The target is a bacterial response regulatory domain-containing protein.

Target sequence: MAKKILLVDDDIDTCSNIRKVLTAKGYEVIEAHSGAEALKKVLAARPNVIILDVMMEKDTTGFEVAYQIRSERPGSKYKEVRNVPIIMLTAINQVTNSRFSLDDKENFLPGVNDFLTKPVNFDSLLEKVAKYT

Starting minibinder sequence: SRRRMRERLGGGLPEVLQMVLIANYFYYRDRMEDDERDRLLALLEDPGKVEEAFELFYRIVERIDPAFVRLFN

Every structure and binding outcome here comes from prediction, and none has been measured.

What does V16W do to the starting design, where binder Val16 rests against target Phe100? Predicted binding stays about level, so valine is kept. The tryptophan reaches target Ile92, Val95 and Leu109 as well as Phe100, but binder Met19 loses Val95, so the ring may partly just take over its neighbour's work.

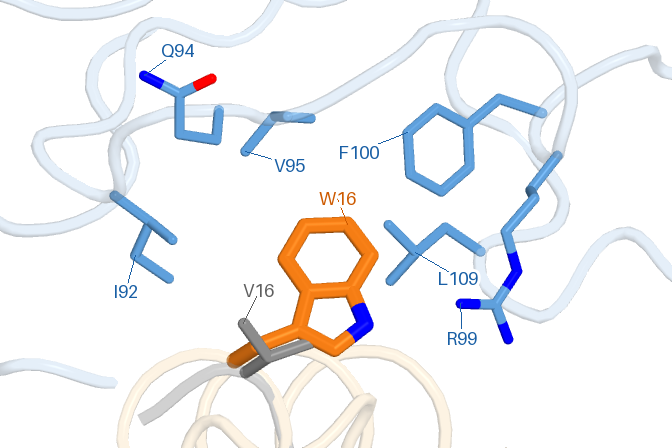
V16W near target Ile92, Val95, Phe100 and Leu109, with the old side chain gray, the new one orange and target residues blue. In every panel, a dashed line is a polar contact in that particular model; some don't hold up in repeat predictions, and the text doesn't count them.

Binder Glu45 forms a salt bridge with target Lys58, so what follows from E45D? The modelled interface deteriorates, and glutamate stays. Asp45 hydrogen-bonds to target Thr60, which binder Leu41 now touches too, but the salt bridge is gone. Aspartate has the same charge on a shorter chain, and probably cannot reach the lysine.

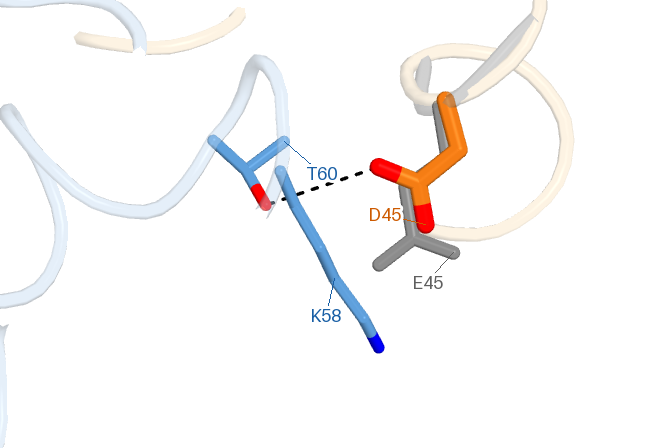
E45D beside target Lys58 and Thr60.

How does the binder fare with L13N and L71R, given that Leu13, in a loop, lies against target Gln94 and Leu71 has no stable partner? This step is a predicted gain and becomes the current lead. Asn13 adds a hydrogen bond to its contact with Gln94, while Arg71 meets target Lys105 and bonds to its backbone. Elsewhere, binder Arg29 hydrogen-bonds to target Tyr67, the backbone of binder Arg8 to target Arg99, and binder Leu41 touches target Thr60. Better polar pairing may explain the gain, though neither substitution can be credited alone.

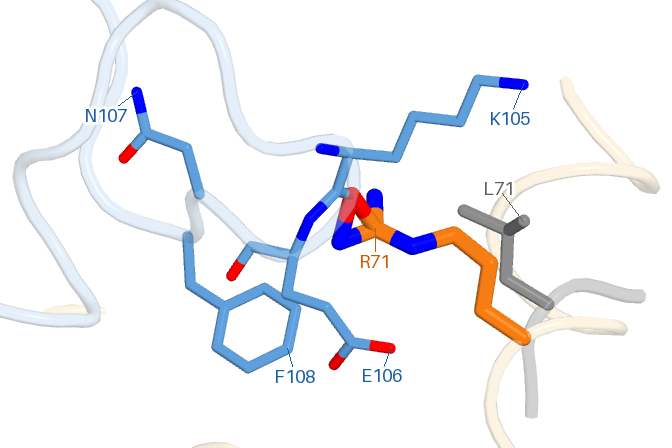
L71R alongside the target stretch from Lys105 to Phe108.

What about V16L with N24Y? In the current lead, binder Val16 only grazes target Ile92, Gln94 and Arg99, and binder Asn24 hydrogen-bonds to the backbone of target Phe108. The modelled interface improves, and both are carried forward. Leu16 settles on target Ile92, Tyr24 covers target Leu109 and Pro110, and binder Met19 reaches target Val54. The added nonpolar packing seems to outweigh losing the backbone hydrogen bonds involving binder Arg8 and Arg71, and binder Leu9's contact with Phe108.

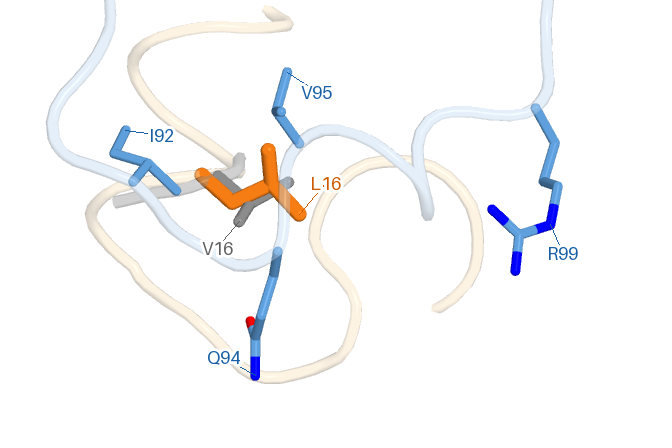
V16L among target Ile92, Gln94, Val95 and Arg99.

Binder Gln18 touches and hydrogen-bonds to target Asp59; what does Q18R bring? It brings a predicted gain and joins the current lead. Arg18 stays against Asp59 and forms a salt bridge with it, while binder Ile22 loses touch with that residue. A positive charge likely suits the carboxylate better than a neutral amide does.

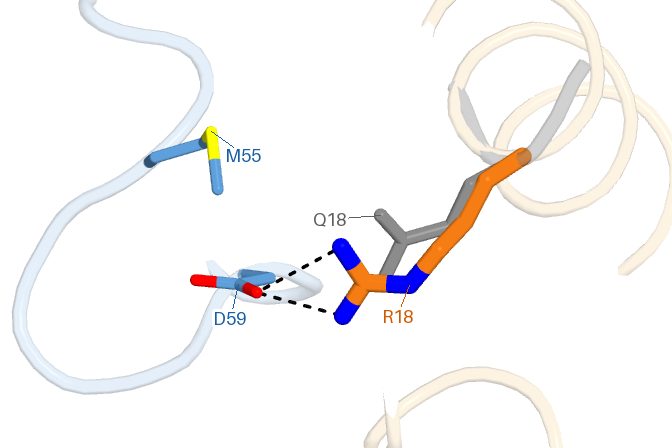
Q18R next to target Met55 and Asp59.

What happens with L16I and Y24R, when binder Leu16 sits on target Ile92 and binder Tyr24 now lies against target Leu102 and Pro110? The result is a predicted loss, and neither is kept. Ile16 holds Ile92 and adds target Gln94, but Arg24 finds no lasting partner. Binder Met19 trades target Phe115 for Phe100, and binder Arg71 leaves Leu102. Removing an aromatic ring from a nonpolar patch is a plausible cause, although the isoleucine may contribute.

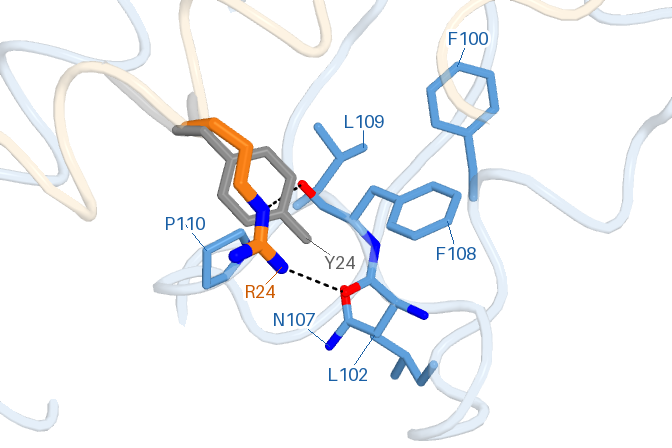
Y24R with target residues including Leu102, Leu109 and Pro110.

Does it matter if E15K and R71Q replace binder residues that touch target Ile92 and Leu102, respectively? The prediction hardly moves, and the current lead stands. Lys15 still lies on Ile92, suggesting that this contact depends on the side chain's carbon stem more than its charge. Gln71 meets target Phe100 and hydrogen-bonds to the backbone of target Ser101, while binder Tyr27 picks up Leu102.

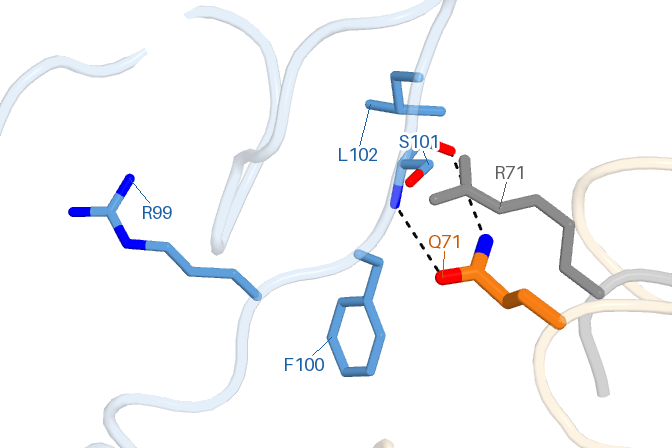
R71Q near target Arg99, Phe100, Ser101 and Leu102.

What comes of L16V together with M19F? Binder Leu16 touches target Ile92, and binder Met19 nestles among target Val54, Phe63, Ile92, Val95 and Phe115. The modelled interface deteriorates, so the pair is dropped. Phe19 keeps those partners and adds target Thr90 and Leu109, while Val16 shifts to target Gln94 and binder Glu15 loses Ile92. A rigid ring may fit this pocket less well, or valine may be too short; this step cannot separate the two.

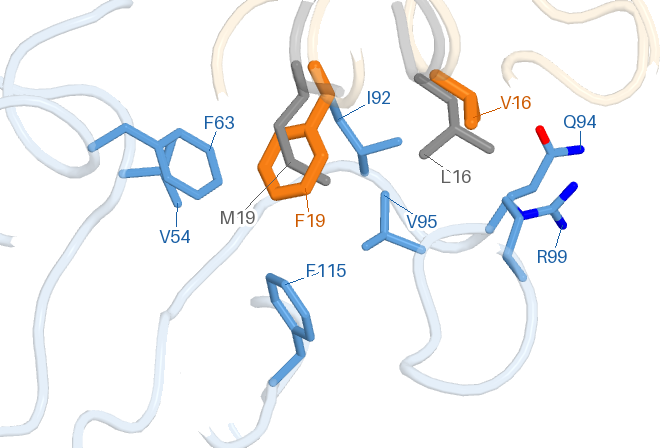
M19F and L16V amid target residues including Val54, Phe63, Ile92 and Phe115.

And D30Y with F72I? Binder Asp30 touches and hydrogen-bonds to target Tyr67 and forms a salt bridge with target Arg73, whereas binder Phe72 has no consistent contact. Predicted binding is much the same, and neither is adopted. Tyr30 leans on Arg73, Ile72 stays unengaged, and binder Tyr27 gains Tyr67. That packing may offset the lost polar links, including binder Arg29's bond to Tyr67, and the lost contacts of binder Glu15 and Val20 with target Ile92 and Leu109.

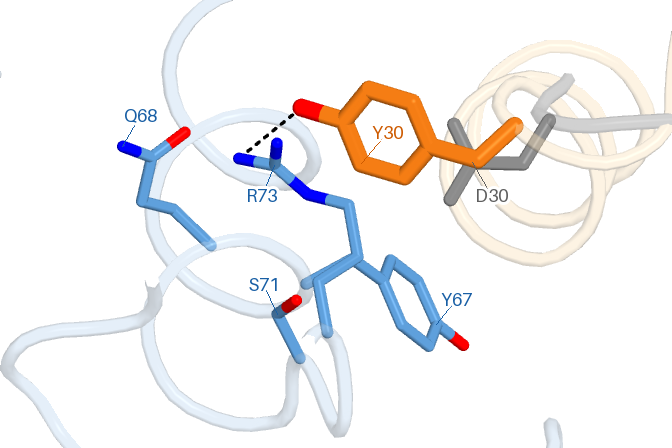
D30Y facing target Tyr67, Gln68, Ser71 and Arg73.

Binder Arg8 skims target Arg99 and Phe100, and binder Glu15 rests on target Ile92, so what do R8V and E15L change? They make little predicted difference and are left out. Val8 remains marginal and Leu15 keeps Ile92. Binder Tyr24 gains a hydrogen bond to the backbone of target Phe108 as binder Arg71 loses target Leu102. Neither original charge appears essential.

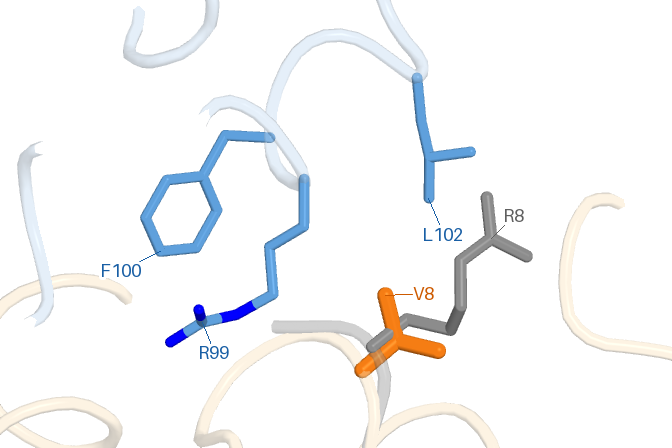
R8V close to target Arg99, Phe100 and Leu102.

What does M19F do alone, with binder Met19 in its pocket of target Val54, Phe63, Ile92, Val95 and Phe115? It gives a predicted loss, and methionine remains. Phe19 retains all these neighbours and adds target Thr90, so the contacts do not explain the result. Perhaps flexible methionine follows the pocket's shape better than a flat ring. The earlier paired loss therefore need not have come from L16V.

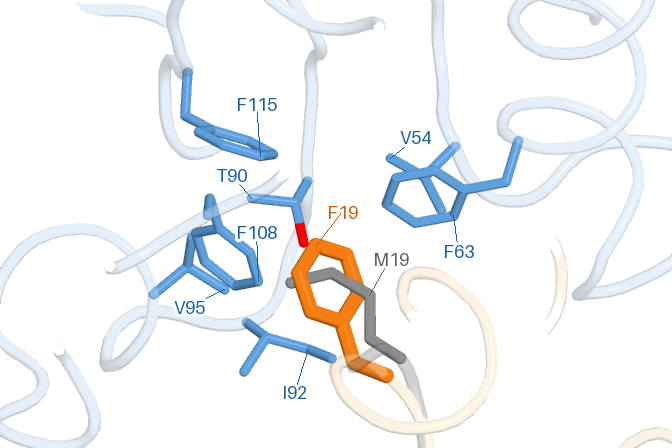
M19F surrounded by target residues including Val54, Phe63, Thr90 and Phe115.

How does R29M play out, given that binder Arg29 lies on and hydrogen-bonds to target Tyr67 but sits near the like charge of target Arg73? The modelled interface holds about steady, and arginine is retained. Met29 has no stable contact, binder Asp30 loses Tyr67, and binder Glu45 loses its bridge to target Lys58. In return, binder Tyr27 meets Tyr67 and binder Tyr24 bonds to the backbone of target Phe108. These additions and relief from repulsion may balance the losses.

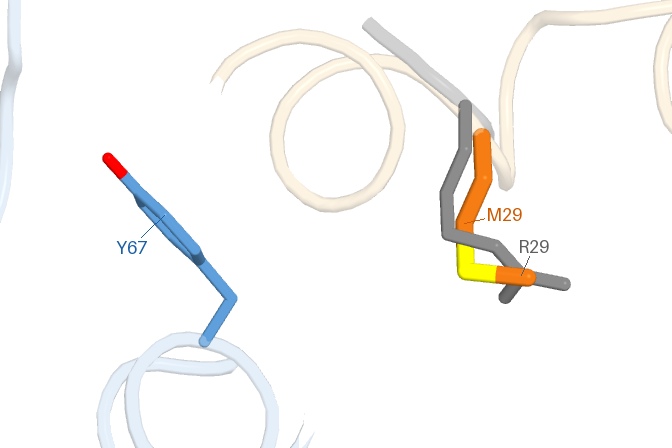
R29M beside target Tyr67.

What if F26R is combined with R29I? Binder Phe26 spans target Thr60, Phe63, Glu64 and Tyr67, and binder Arg29 also engages Tyr67. The predicted loss is large, and both are discarded. The binder can no longer be placed reliably on the target, so there are no new contacts to read. Since position 29 tolerates methionine, the likelier cause is putting a charge where an aromatic ring covered the target helix, though F26R is not tested alone.

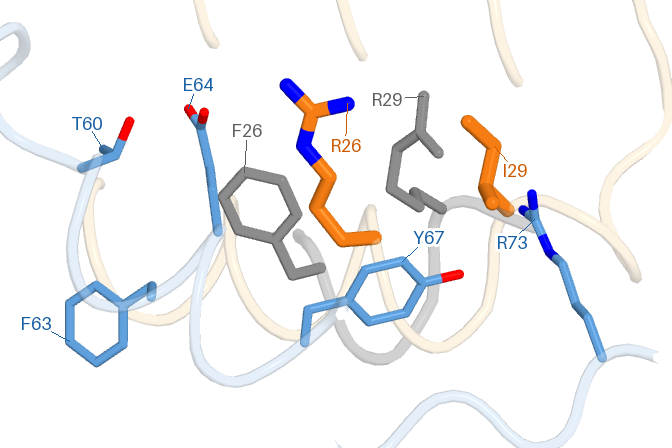
F26R and R29I with target Thr60, Phe63, Glu64, Tyr67 and Arg73.

Where do L16T and D38K take the design, with binder Leu16 on target Ile92 and binder Asp38 lacking a regular partner? The modelled interface deteriorates, leaving the current lead in place. Thr16 only brushes target Ile92, Gln94 and Arg99, Lys38 stays unpaired, and binder Arg71 gains target Asp103. Weaker packing by the small, polar threonine is the likely reason, but an effect of the charge reversal cannot be excluded.

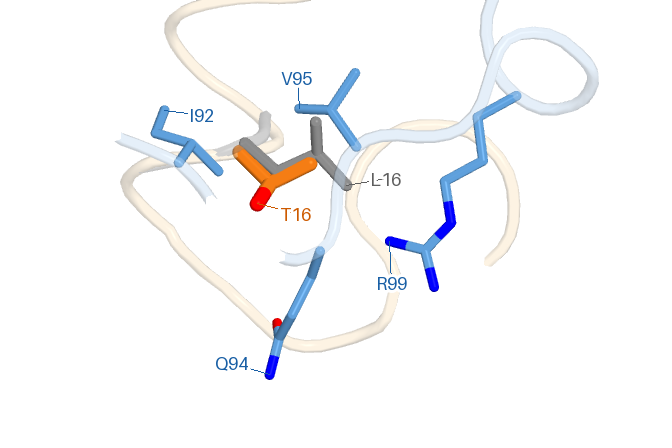
L16T near target Ile92, Gln94, Val95 and Arg99.

What is the effect of R18N and L41Q, when binder Arg18 pairs with target Asp59 and binder Leu41 touches target Thr60? A large predicted loss follows, and neither is kept. Both new amides lack stable contacts, binder Glu45 loses its salt bridge to target Lys58, and binder Arg29 loses its hydrogen bond to target Tyr67. The hold on the target from Lys58 to Thr60 seems to fail as a unit, with each substitution's share unknown.

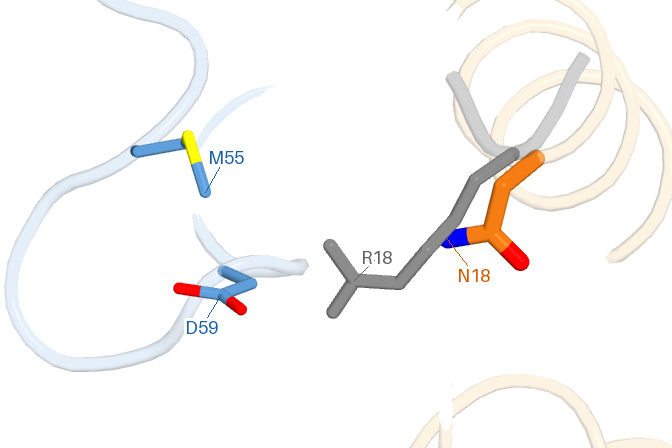
R18N next to target Met55 and Asp59.

Do R8Q and Y27F make a difference, where binder Arg8 grazes target Arg99 and Phe100 and binder Tyr27 lies on target Pro110? Predicted binding is essentially unchanged, so the current lead stays. Gln8 just reaches Arg99, and Phe27 keeps Pro110, suggesting that the ring matters more than the hydroxyl.

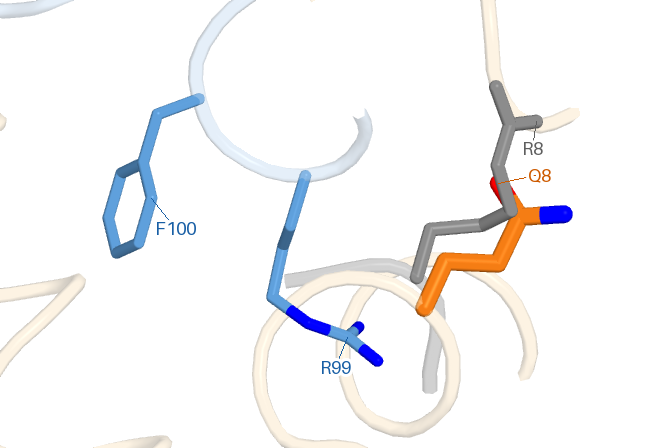
R8Q beside target Arg99 and Phe100.

The best design overall carries L13N, V16L, Q18R, N24Y and L71R. It shows a large predicted gain over the start, with a confidently modelled interface.

Final sequence: SRRRMRERLGGGNPELLRMVLIAYYFYYRDRMEDDERDRLLALLEDPGKVEEAFELFYRIVERIDPAFVRRFN

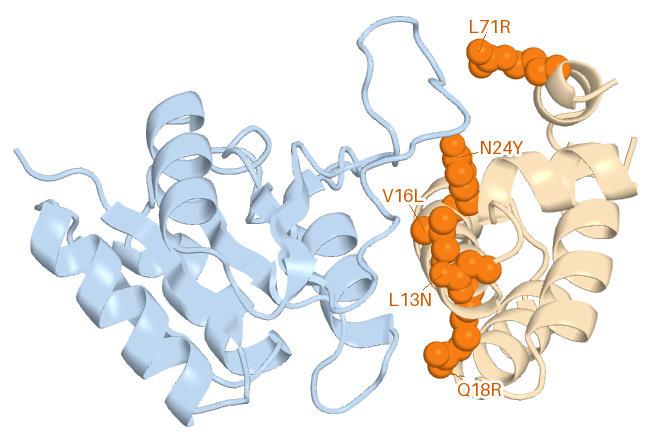
The final complex, with the target pale blue, the binder pale orange and side chains that differ from the start as orange spheres.

The predictions favor a binder whose second helix presents a largely nonpolar face: flexible Met19 in the pocket around target Phe63 and Phe115, aromatic Phe26 along the target helix from Thr60 to Tyr67, and Val20, Ile22 and Ala23 between them. Binder Leu16 on target Ile92 and Tyr24 on target Leu102 and Pro110 are favored as a pair, and position 27 accepts either tyrosine or phenylalanine.

Around that core, they favor complementary charges with enough reach, namely binder Arg18 for target Asp59 and binder Glu45 for target Lys58, with binder Leu41 nearby on target Thr60. Binder Asn13 and Arg71 also help when introduced together, while positions 8, 15, 30 and 72 tolerate the changes tried, as does 29 with methionine. The predictions argue against phenylalanine at 19 and a shorter acid at 45 and, less certainly because the substitutions came in pairs, against arginine at 24 or 26, threonine at 16, and asparagine at 18 with glutamine at 41.